# Designing a minibinder against an ArsR-type helix-turn-helix protein

A tryptophan on one of the target's helices is the landmark of this site, offering a broad indole ring for a binder to lie against. The target is an HTH arsR-type domain-containing protein from Candidatus Pacearchaeota, and the binder is a 63-residue minibinder with three helices. All structures and binding outcomes here are computational estimates, and none has been measured.

Target sequence: MKNDNEMNKSLFLEQLGDTPQLRVLDFLIDNHFFDFPITAIAKGSFVSYNSLRKFFPSMINSGVVAITRRIGKSDYYRLNINHLFVKNLMRLDWSLALSGGKNNSTDEIPVLA

Starting binder: MSEKEKILEFIREHLRFYWELNQETSSYTPEELLELALEYFKKKAGRSPIYAQAYEKLKRLLQ

Co-folded model of the target and the binder:
Amino acid sequence: MKNDNEMNKSLFLEQLGDTPQLRVLDFLIDNHFFDFPITAIAKGSFVSYNSLRKFFPSMINSGVVAITRRIGKSDYYRLNINHLFVKNLMRLDWSLALSGGKNNSTDEIPVLA
Amino acid sequence: MSEKEKILEFIREHLRFYWELNQETSSYTPEELLELALEYFKKKAGRSPIYAQAYEKLKRLLQ
């Protein structure tokens, strides 16, 4: 079980900004093989349900988020990995995770003077 | 048993997705992609148990 204090900062949010929309995208990218009801997305992205309701419909309408199934009265959603914007965003996430990893030694290139 | 197959499927789907994605814009070899996938799973392992399990499984498969 994870809590906010045990999670390291997201390189994705660090580089792009910490907004409700980007929090949701960060969560969905990390979990792109699973689908979730909207309440789980709000909880997992640390965005209030009221905030999520304001922009989530536009993510669905643009095709960035897809409905995958219905269980009872709940629709389930996941990131639409076939969408060009999503593919590029996932490539960005991939690059950020790998650039901050082992292929960088402790002697990173200094800032240009 | 079914849980172990789910981890393998998770790995396979990630490798397939990033293989296809990289064929569109870059020319990574399959070996390079496997090494990058291993590092990606390792980096994500602190954020999610499924990535930690995928890292350990892929690492064993490559040894």
């Amino acid at each position: 079980m994870k809590n906010d204090n045990e999670m390291n900062k997201s390189l994705f949010l660090e580089q792009l900004g910490d907004t409700p929309q980007l929090r949701v995208l960060d969560f969905l990218i990390d979990n792109h093989f699973f689908d979730f009801p909207i309440t789980a997305i709000a909880k997992g992205s640390f965005v209030s349900y009221n905030s999520l309701r304001k922009f989530f419909p536009s993510m669905i309408n643009s095709g960035v988020v897809a409905i995958t199934r219905r269980i009872g009265k709940s629709d389930y959603y996941r990131l639409n990995i076939n969408h060009l914007f999503v593919k590029n965003l996932m490539r960005l996430d991939w690059s950020l995770a790998l650039s901050g990893g082992k292929n960088n030694s402790t002697d990173e290139i200094p800032v240009l003077a | 048993m079914s849980e172990k197959e789910k981890i393998l499927e998770f790995i396979r789907e990630h490798l397939r997705f990033y293989w296809e994605l990289n064929q569109e814009t870059s020319s990574y070899t399959p070996e390079e992609l496997l090494e990058l996938a291993l590092e990606y799973f390792k980096k994500k392992a602190g954020r999610s148990p499924i990535y930690a399990q995928a890292y350990e499984k892929l690492k064993r498969l490559l040894q």

The tryptophan is W94, and the starting binder surrounds it with Y18, L33, L36 and Y40. Elsewhere, binder helix 1 runs past the target loop carrying H32 and F33, while the end of helix 2 faces the target's D26, D30 and D93. Each round makes one substitution in the binder and compares the result with the baseline, meaning the best design so far.

## 1. R47F

R47F, in binder helix 2, is disfavored by the calculation. The arginine forms salt bridges with the target's D26 and D30 and lies against D30, whereas the phenylalanine variant cannot be placed reliably on the target. An uncharged ring probably leaves these carboxylates without a partner.

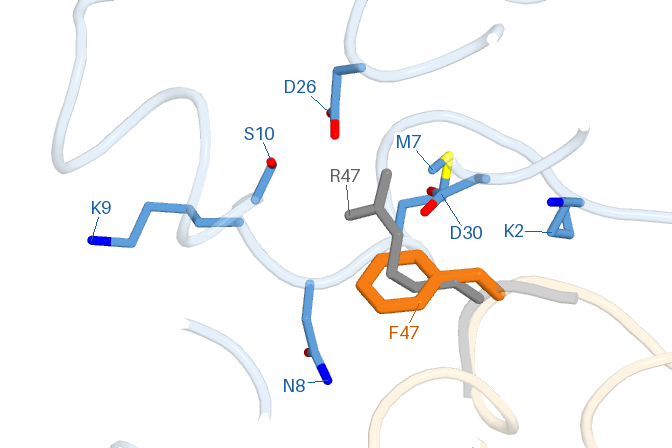
R47F overlaid on the earlier pose near target S10, D26 and D30, with the old side chain gray, the new one orange and target residues blue. The close-ups each come from a single predicted structure, whose polar contacts are dashed; only those that persist from model to model count as bonds in the text.

## 2. T25I

The calculation disfavors T25I, in the loop after binder helix 1. Threonine touches the target's R91 and hydrogen-bonds to it. Isoleucine keeps the branched shape but lacks the hydroxyl, which may be why the variant has no dependable binding geometry.

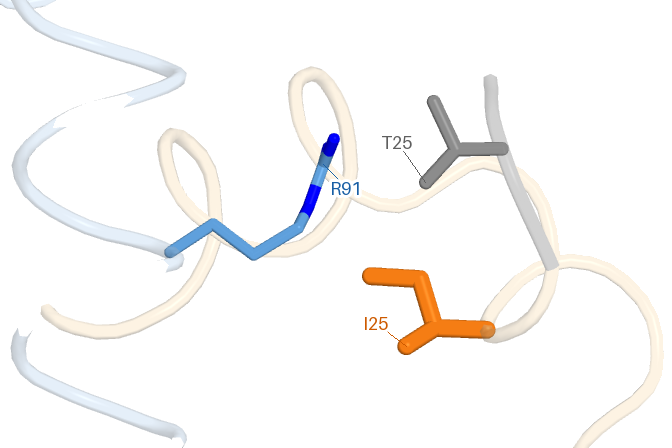
T25I overlaid on the earlier pose beside target R91.

## 3. E39W

E39W, in binder helix 2, is disfavored. Glutamate rests against the target's L98 and K102, but with tryptophan the arrangement of the complex becomes uncertain. A bulky indole may fit this edge poorly, and it gives up a negative charge near a lysine.

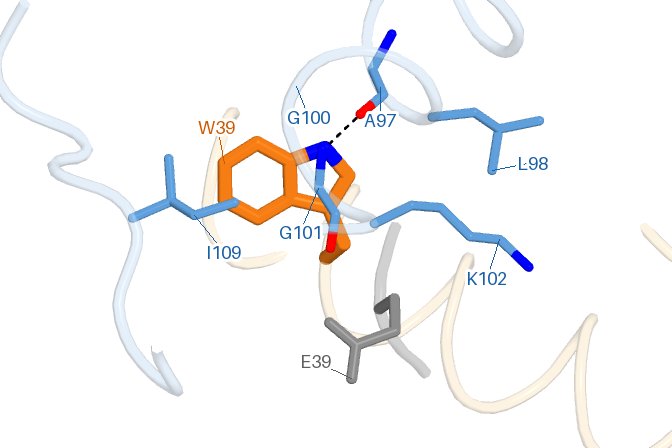
E39W with target residues including A97, L98 and K102.

## 4. Y40H

Replacing Y40 in binder helix 2 with histidine, Y40H, is disfavored by the calculation. Tyrosine covers the target's W94 and A97 while hydrogen-bonding to D93. The variant yields no trustworthy pose, plausibly because the shorter histidine cannot both fill that space and reach the aspartate.

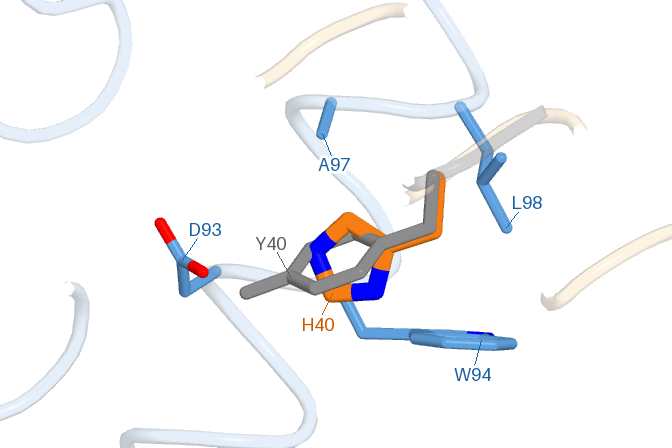
Y40H overlaid on the earlier pose near target D93, W94, A97 and L98.

## 5. F10Y

F10Y, in binder helix 1, comes out disfavored. Either ring sits against the target's F33, but the binder shifts: its R47 gains a hydrogen bond to target S10, and its H14 loses both its bond and its packing with target H32. The added hydroxyl finds no partner, so it may simply disturb a nonpolar fit.

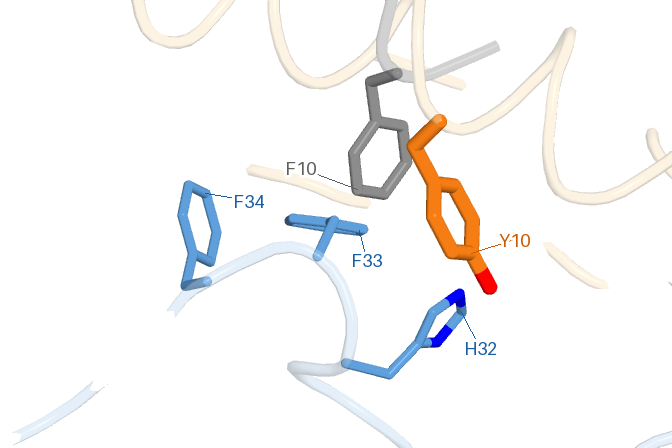
F10Y beside target H32, F33 and F34.

## 6. K44Y

The calculation strongly disfavors K44Y, in binder helix 2. Lysine lies along the target's D30 and forms salt bridges with D30 and D93, and without it the model finds no convincing placement. Tyrosine can donate a hydrogen bond, but it is probably a poor replacement for a flexible cation between acidic side chains.

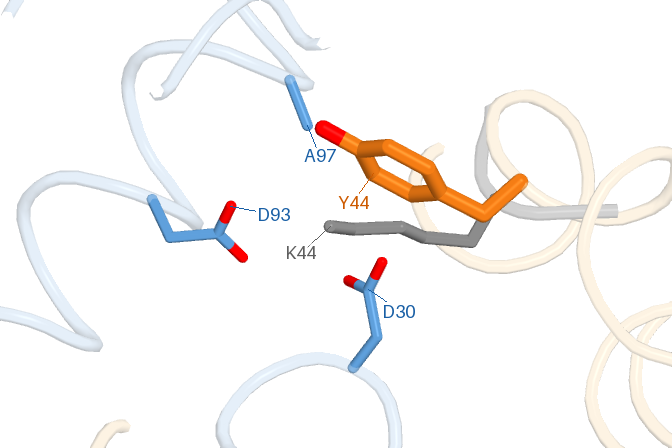
K44Y overlaid on the earlier pose near target D30, D93 and A97.

## 7. F10L

F10L, in binder helix 1, is disfavored. The phenylalanine meets the target's F33, while the leucine variant has no well-defined pose. Taken with F10Y, this suggests that the position suits an unsubstituted aromatic ring, and that hydrophobicity alone is not enough.

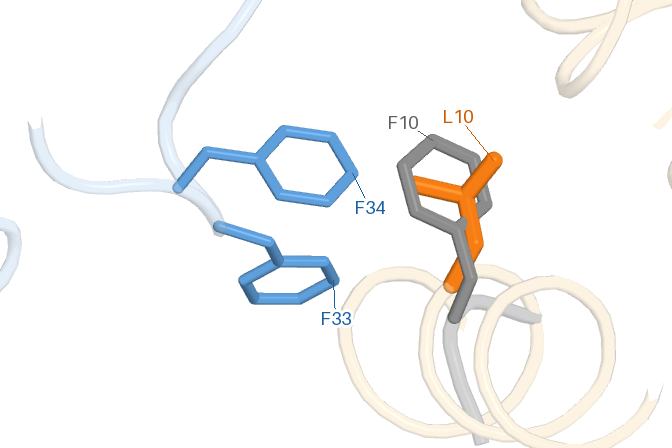
F10L overlaid on the earlier pose beside target F33 and F34.

## 8. H14N

H14N, in binder helix 1, is disfavored by the calculation. Histidine lies against the target's H32 and hydrogen-bonds to it. Asparagine can also form hydrogen bonds, yet its variant is not placed with confidence, perhaps because the small amide offers less surface than a ring.

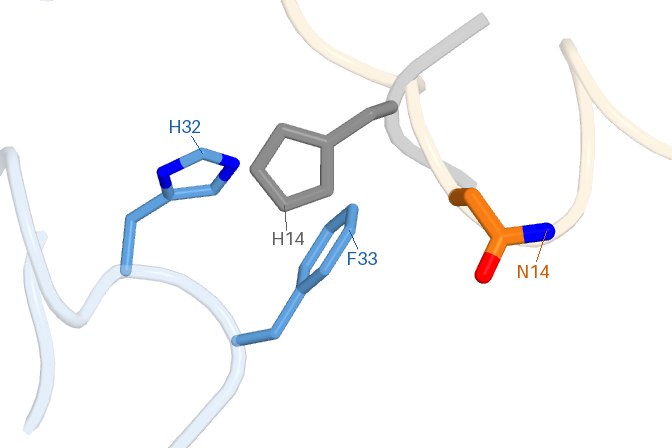
H14N overlaid on the earlier pose beside target H32 and F33.

## 9. E24W

E24W, in the loop after binder helix 1, is strongly disfavored. The glutamate only grazes the target's R91, and the tryptophan variant lacks a reliable pose. So light a contact does not explain the size of the effect, though an acid may suit the basic surroundings of target K87 and R91.

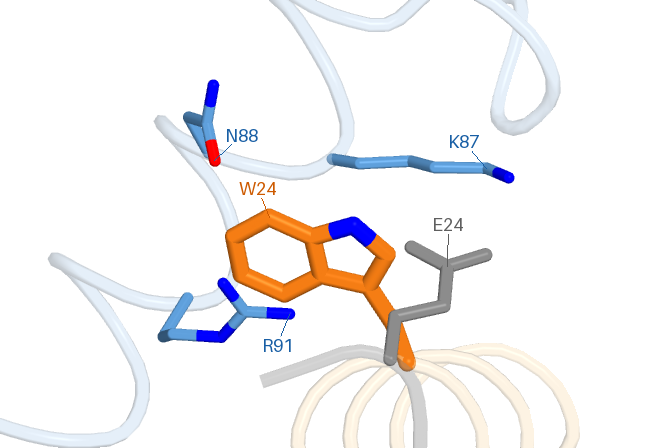
E24W overlaid on the earlier pose near target K87, N88 and R91.

## 10. F17L

The calculation disfavors F17L, in binder helix 1. Phenylalanine sits on a nonpolar patch formed by the target's I81 and M90. Leucine is chemically compatible with that patch, but the docking becomes uncertain, so its particular shape may fit poorly in this design.

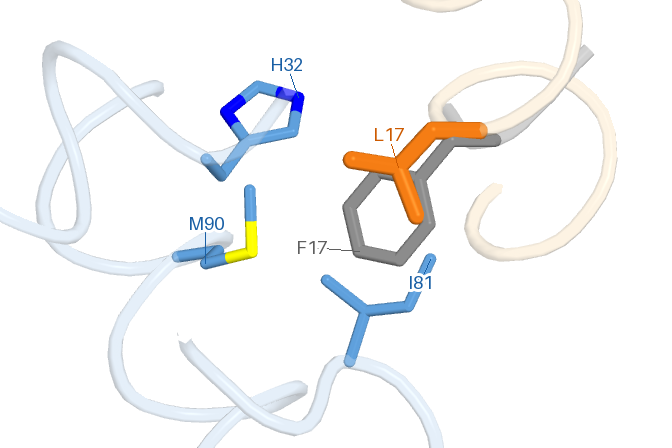
F17L with target H32, I81 and M90.

## 11. R47D

R47D, in binder helix 2, is strongly disfavored by the calculation. It puts an acid where arginine paired with the target's D26 and D30, and no credible complex emerges. Charge repulsion would explain why reversing the charge costs more than removing it did in R47F.

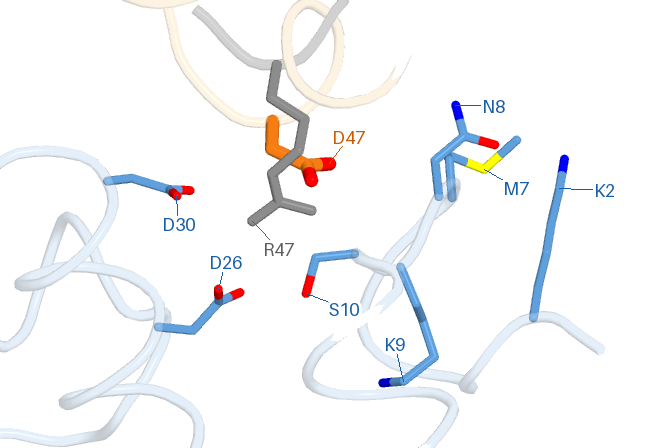
R47D with target residues including K9, S10, D26 and D30.

## 12. Y51D

Y51D, in binder helix 3, is heavily disfavored. Tyrosine rests on the target's D30 and hydrogen-bonds to its backbone, whereas the aspartate variant has no clear placement. Aspartate is likely too short to make that bond, and it brings negative charge to an already acidic surface.

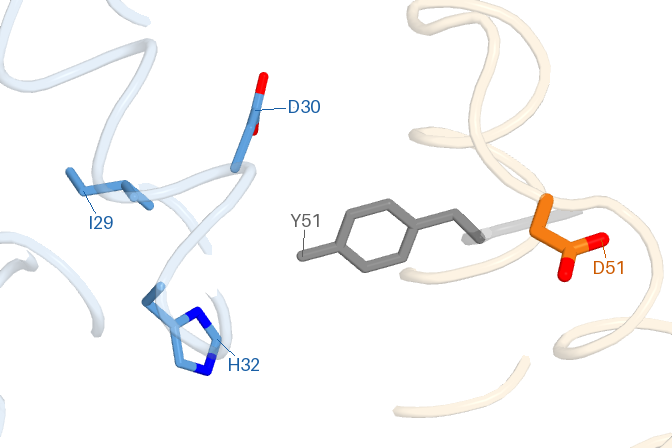
Y51D overlaid on the earlier pose near target I29, D30 and H32.

## 13. A37V

A37V, in binder helix 2, is strongly favored by the calculation. Alanine scarcely reaches the target's W94, but valine packs against it, probably filling a small gap beside the indole. The binder shifts, bringing its L21 onto target M90 and separating its H14 from target H32. That histidine pairing therefore seems dispensable in the new pose. A37V is carried forward into the baseline.

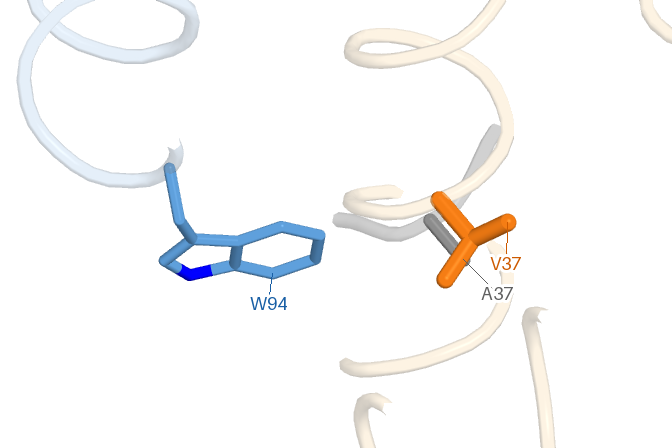
A37V beside target W94.

## 14. L21A

The calculation strongly disfavors L21A, in binder helix 1. Leucine spans the target's K87, M90 and R91, with a backbone-mediated hydrogen bond to R91, while alanine keeps only the packing on R91. The binder moves and helix 1 rearranges its contacts, with F17 reaching target K87 and F10 leaving target F34. The new contacts apparently cannot replace the leucine's nonpolar bulk.

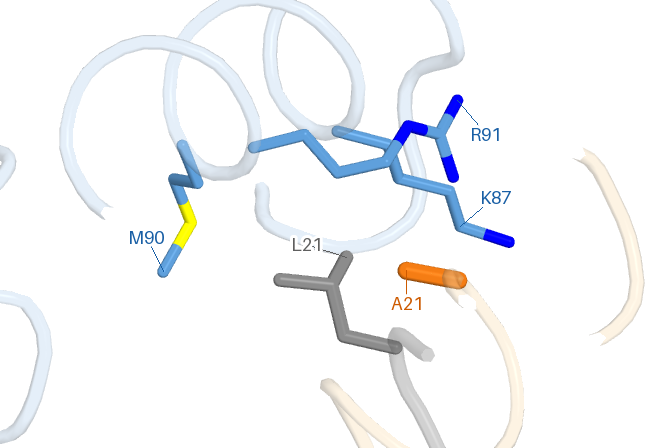
L21A with target K87, M90 and R91.

## 15. Y40F

Y40F, in binder helix 2, is strongly disfavored. The ring still covers the target's W94 and A97, but the hydrogen bond to D93 is gone. Binder L21 also loses its packing on target K87 and M90 and its bond to R91. As only a hydroxyl has been removed, this result and Y40H suggest that reaching D93 helps seat the wider interface.

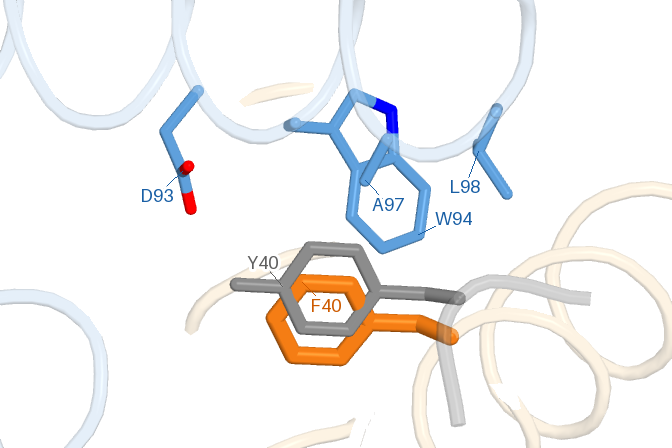
Y40F with target D93, W94, A97 and L98.

## 16. H14I

H14I, in binder helix 1, is disfavored by the calculation. In this baseline the histidine touches the target's F33, whereas isoleucine touches H32 in a shifted pose. Binder F10 leaves target F34, and binder L21 loses its contact with M90 and its bond to R91. Neither asparagine nor isoleucine matches histidine, so the flat ring may help position the helix.

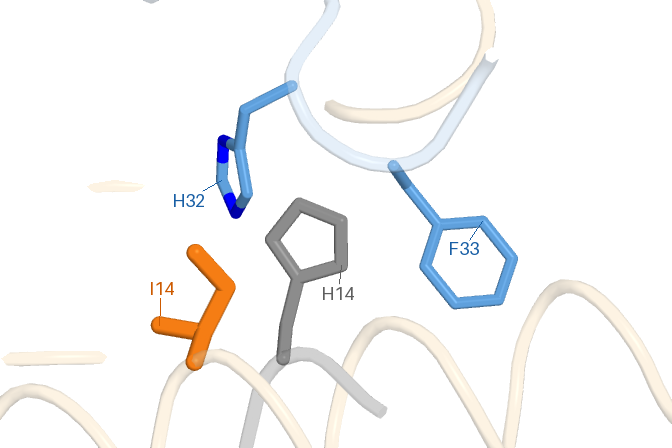
H14I beside target H32 and F33.

## 17. F17I

The calculation favors F17I, in binder helix 1. Phenylalanine contacts the target's H32, I81 and M90, while isoleucine touches only I81. Binder E9 gains target F33, binder H14 moves from F33 to H32, and binder F10 leaves F34.

These contacts do not clearly explain the gain, although a compact branched side chain may let the helix settle better. F17L was tested without V37, so the opposite outcomes could reflect either side-chain shape or background. F17I joins A37V in the baseline.

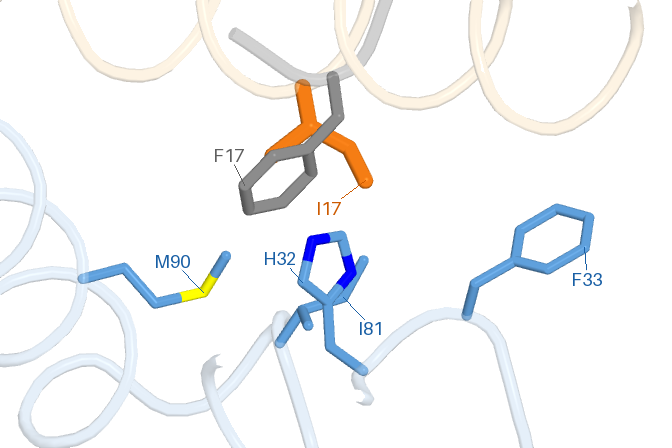
F17I with target H32, F33, I81 and M90.

## 18. E13Y

E13Y, in binder helix 1, is favored. Glutamate only rests against the target's F33. Tyrosine packs on both H32 and F33 and hydrogen-bonds to the side chain and backbone of H32, while binder Y18 also comes to touch and bond with H32. A ring with a polar tip seems well matched to a loop that offers both aromatic surface and hydrogen-bonding groups. E13Y is added to the baseline.

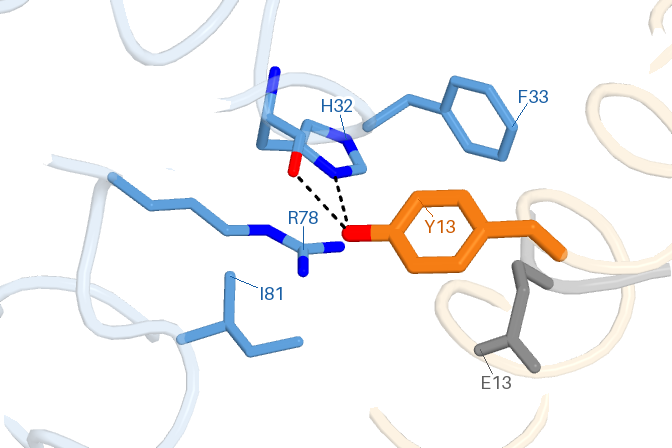
E13Y with target H32, F33, R78 and I81.

## 19. E20K

E20K, in binder helix 1, is disfavored by the calculation. Neither side chain makes a lasting contact with the target. Binder E24 gains a salt bridge with target K87, and binder R47 stops touching target S10, but these indirect changes leave the outcome unexplained. E20 is retained.

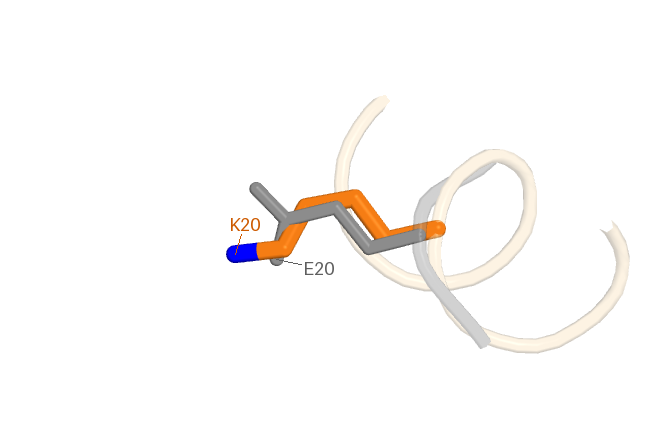
E20K, with no target residue near enough to be drawn.

## The resulting design

The best design carries E13Y, F17I and A37V. The calculation strongly favors it over the starting binder, and its interface is predicted with confidence.

Final binder: MSEKEKILEFIRYHLRIYWELNQETSSYTPEELLELVLEYFKKKAGRSPIYAQAYEKLKRLLQ

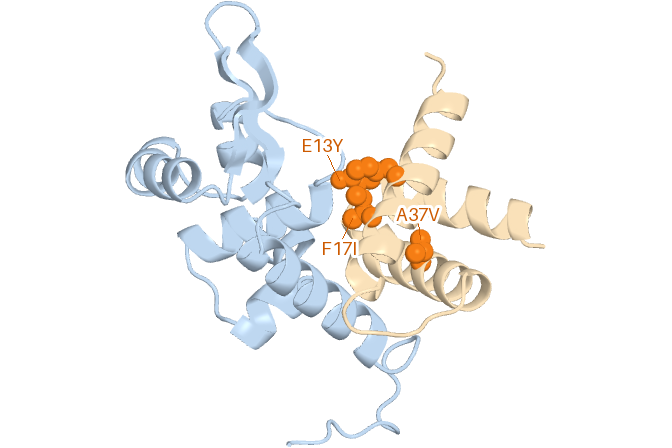
The whole final complex, with the target pale blue, the binder pale orange and the side chains that differ from the start as orange spheres.

## What the target wants from a binder

The predictions favor close nonpolar packing around the target's W94, supplied by binder Y18, L33, L36, V37 and Y40. Valine is preferred to alanine at position 37, and position 40 calls for tyrosine, whose hydroxyl reaches target D93. Nearby, binder L21 provides the bulk to span target K87, M90 and R91, and isoleucine at position 17 suits target I81 when V37 is present.

At the target's acidic patch of D26, D30 and D93, the predictions favor the long cations of binder K44 and R47, with Y51 bonding to the backbone of D30. At the target's H32 and F33, they favor rings: F10, Y13 and Y18 make the main contacts, and histidine is preferred to the alternatives tried at position 14. Beside target R91, they favor keeping the binder's loop polar, with E24 and T25.

The calculation argues against placing acids near target D30, exchanging the binder's cations there for aromatics, removing the hydroxyl at position 25 or 40, shrinking L21, and putting tryptophan at position 24 or 39. Even a charge reversal away from direct contact, as at position 20, can weaken predicted binding.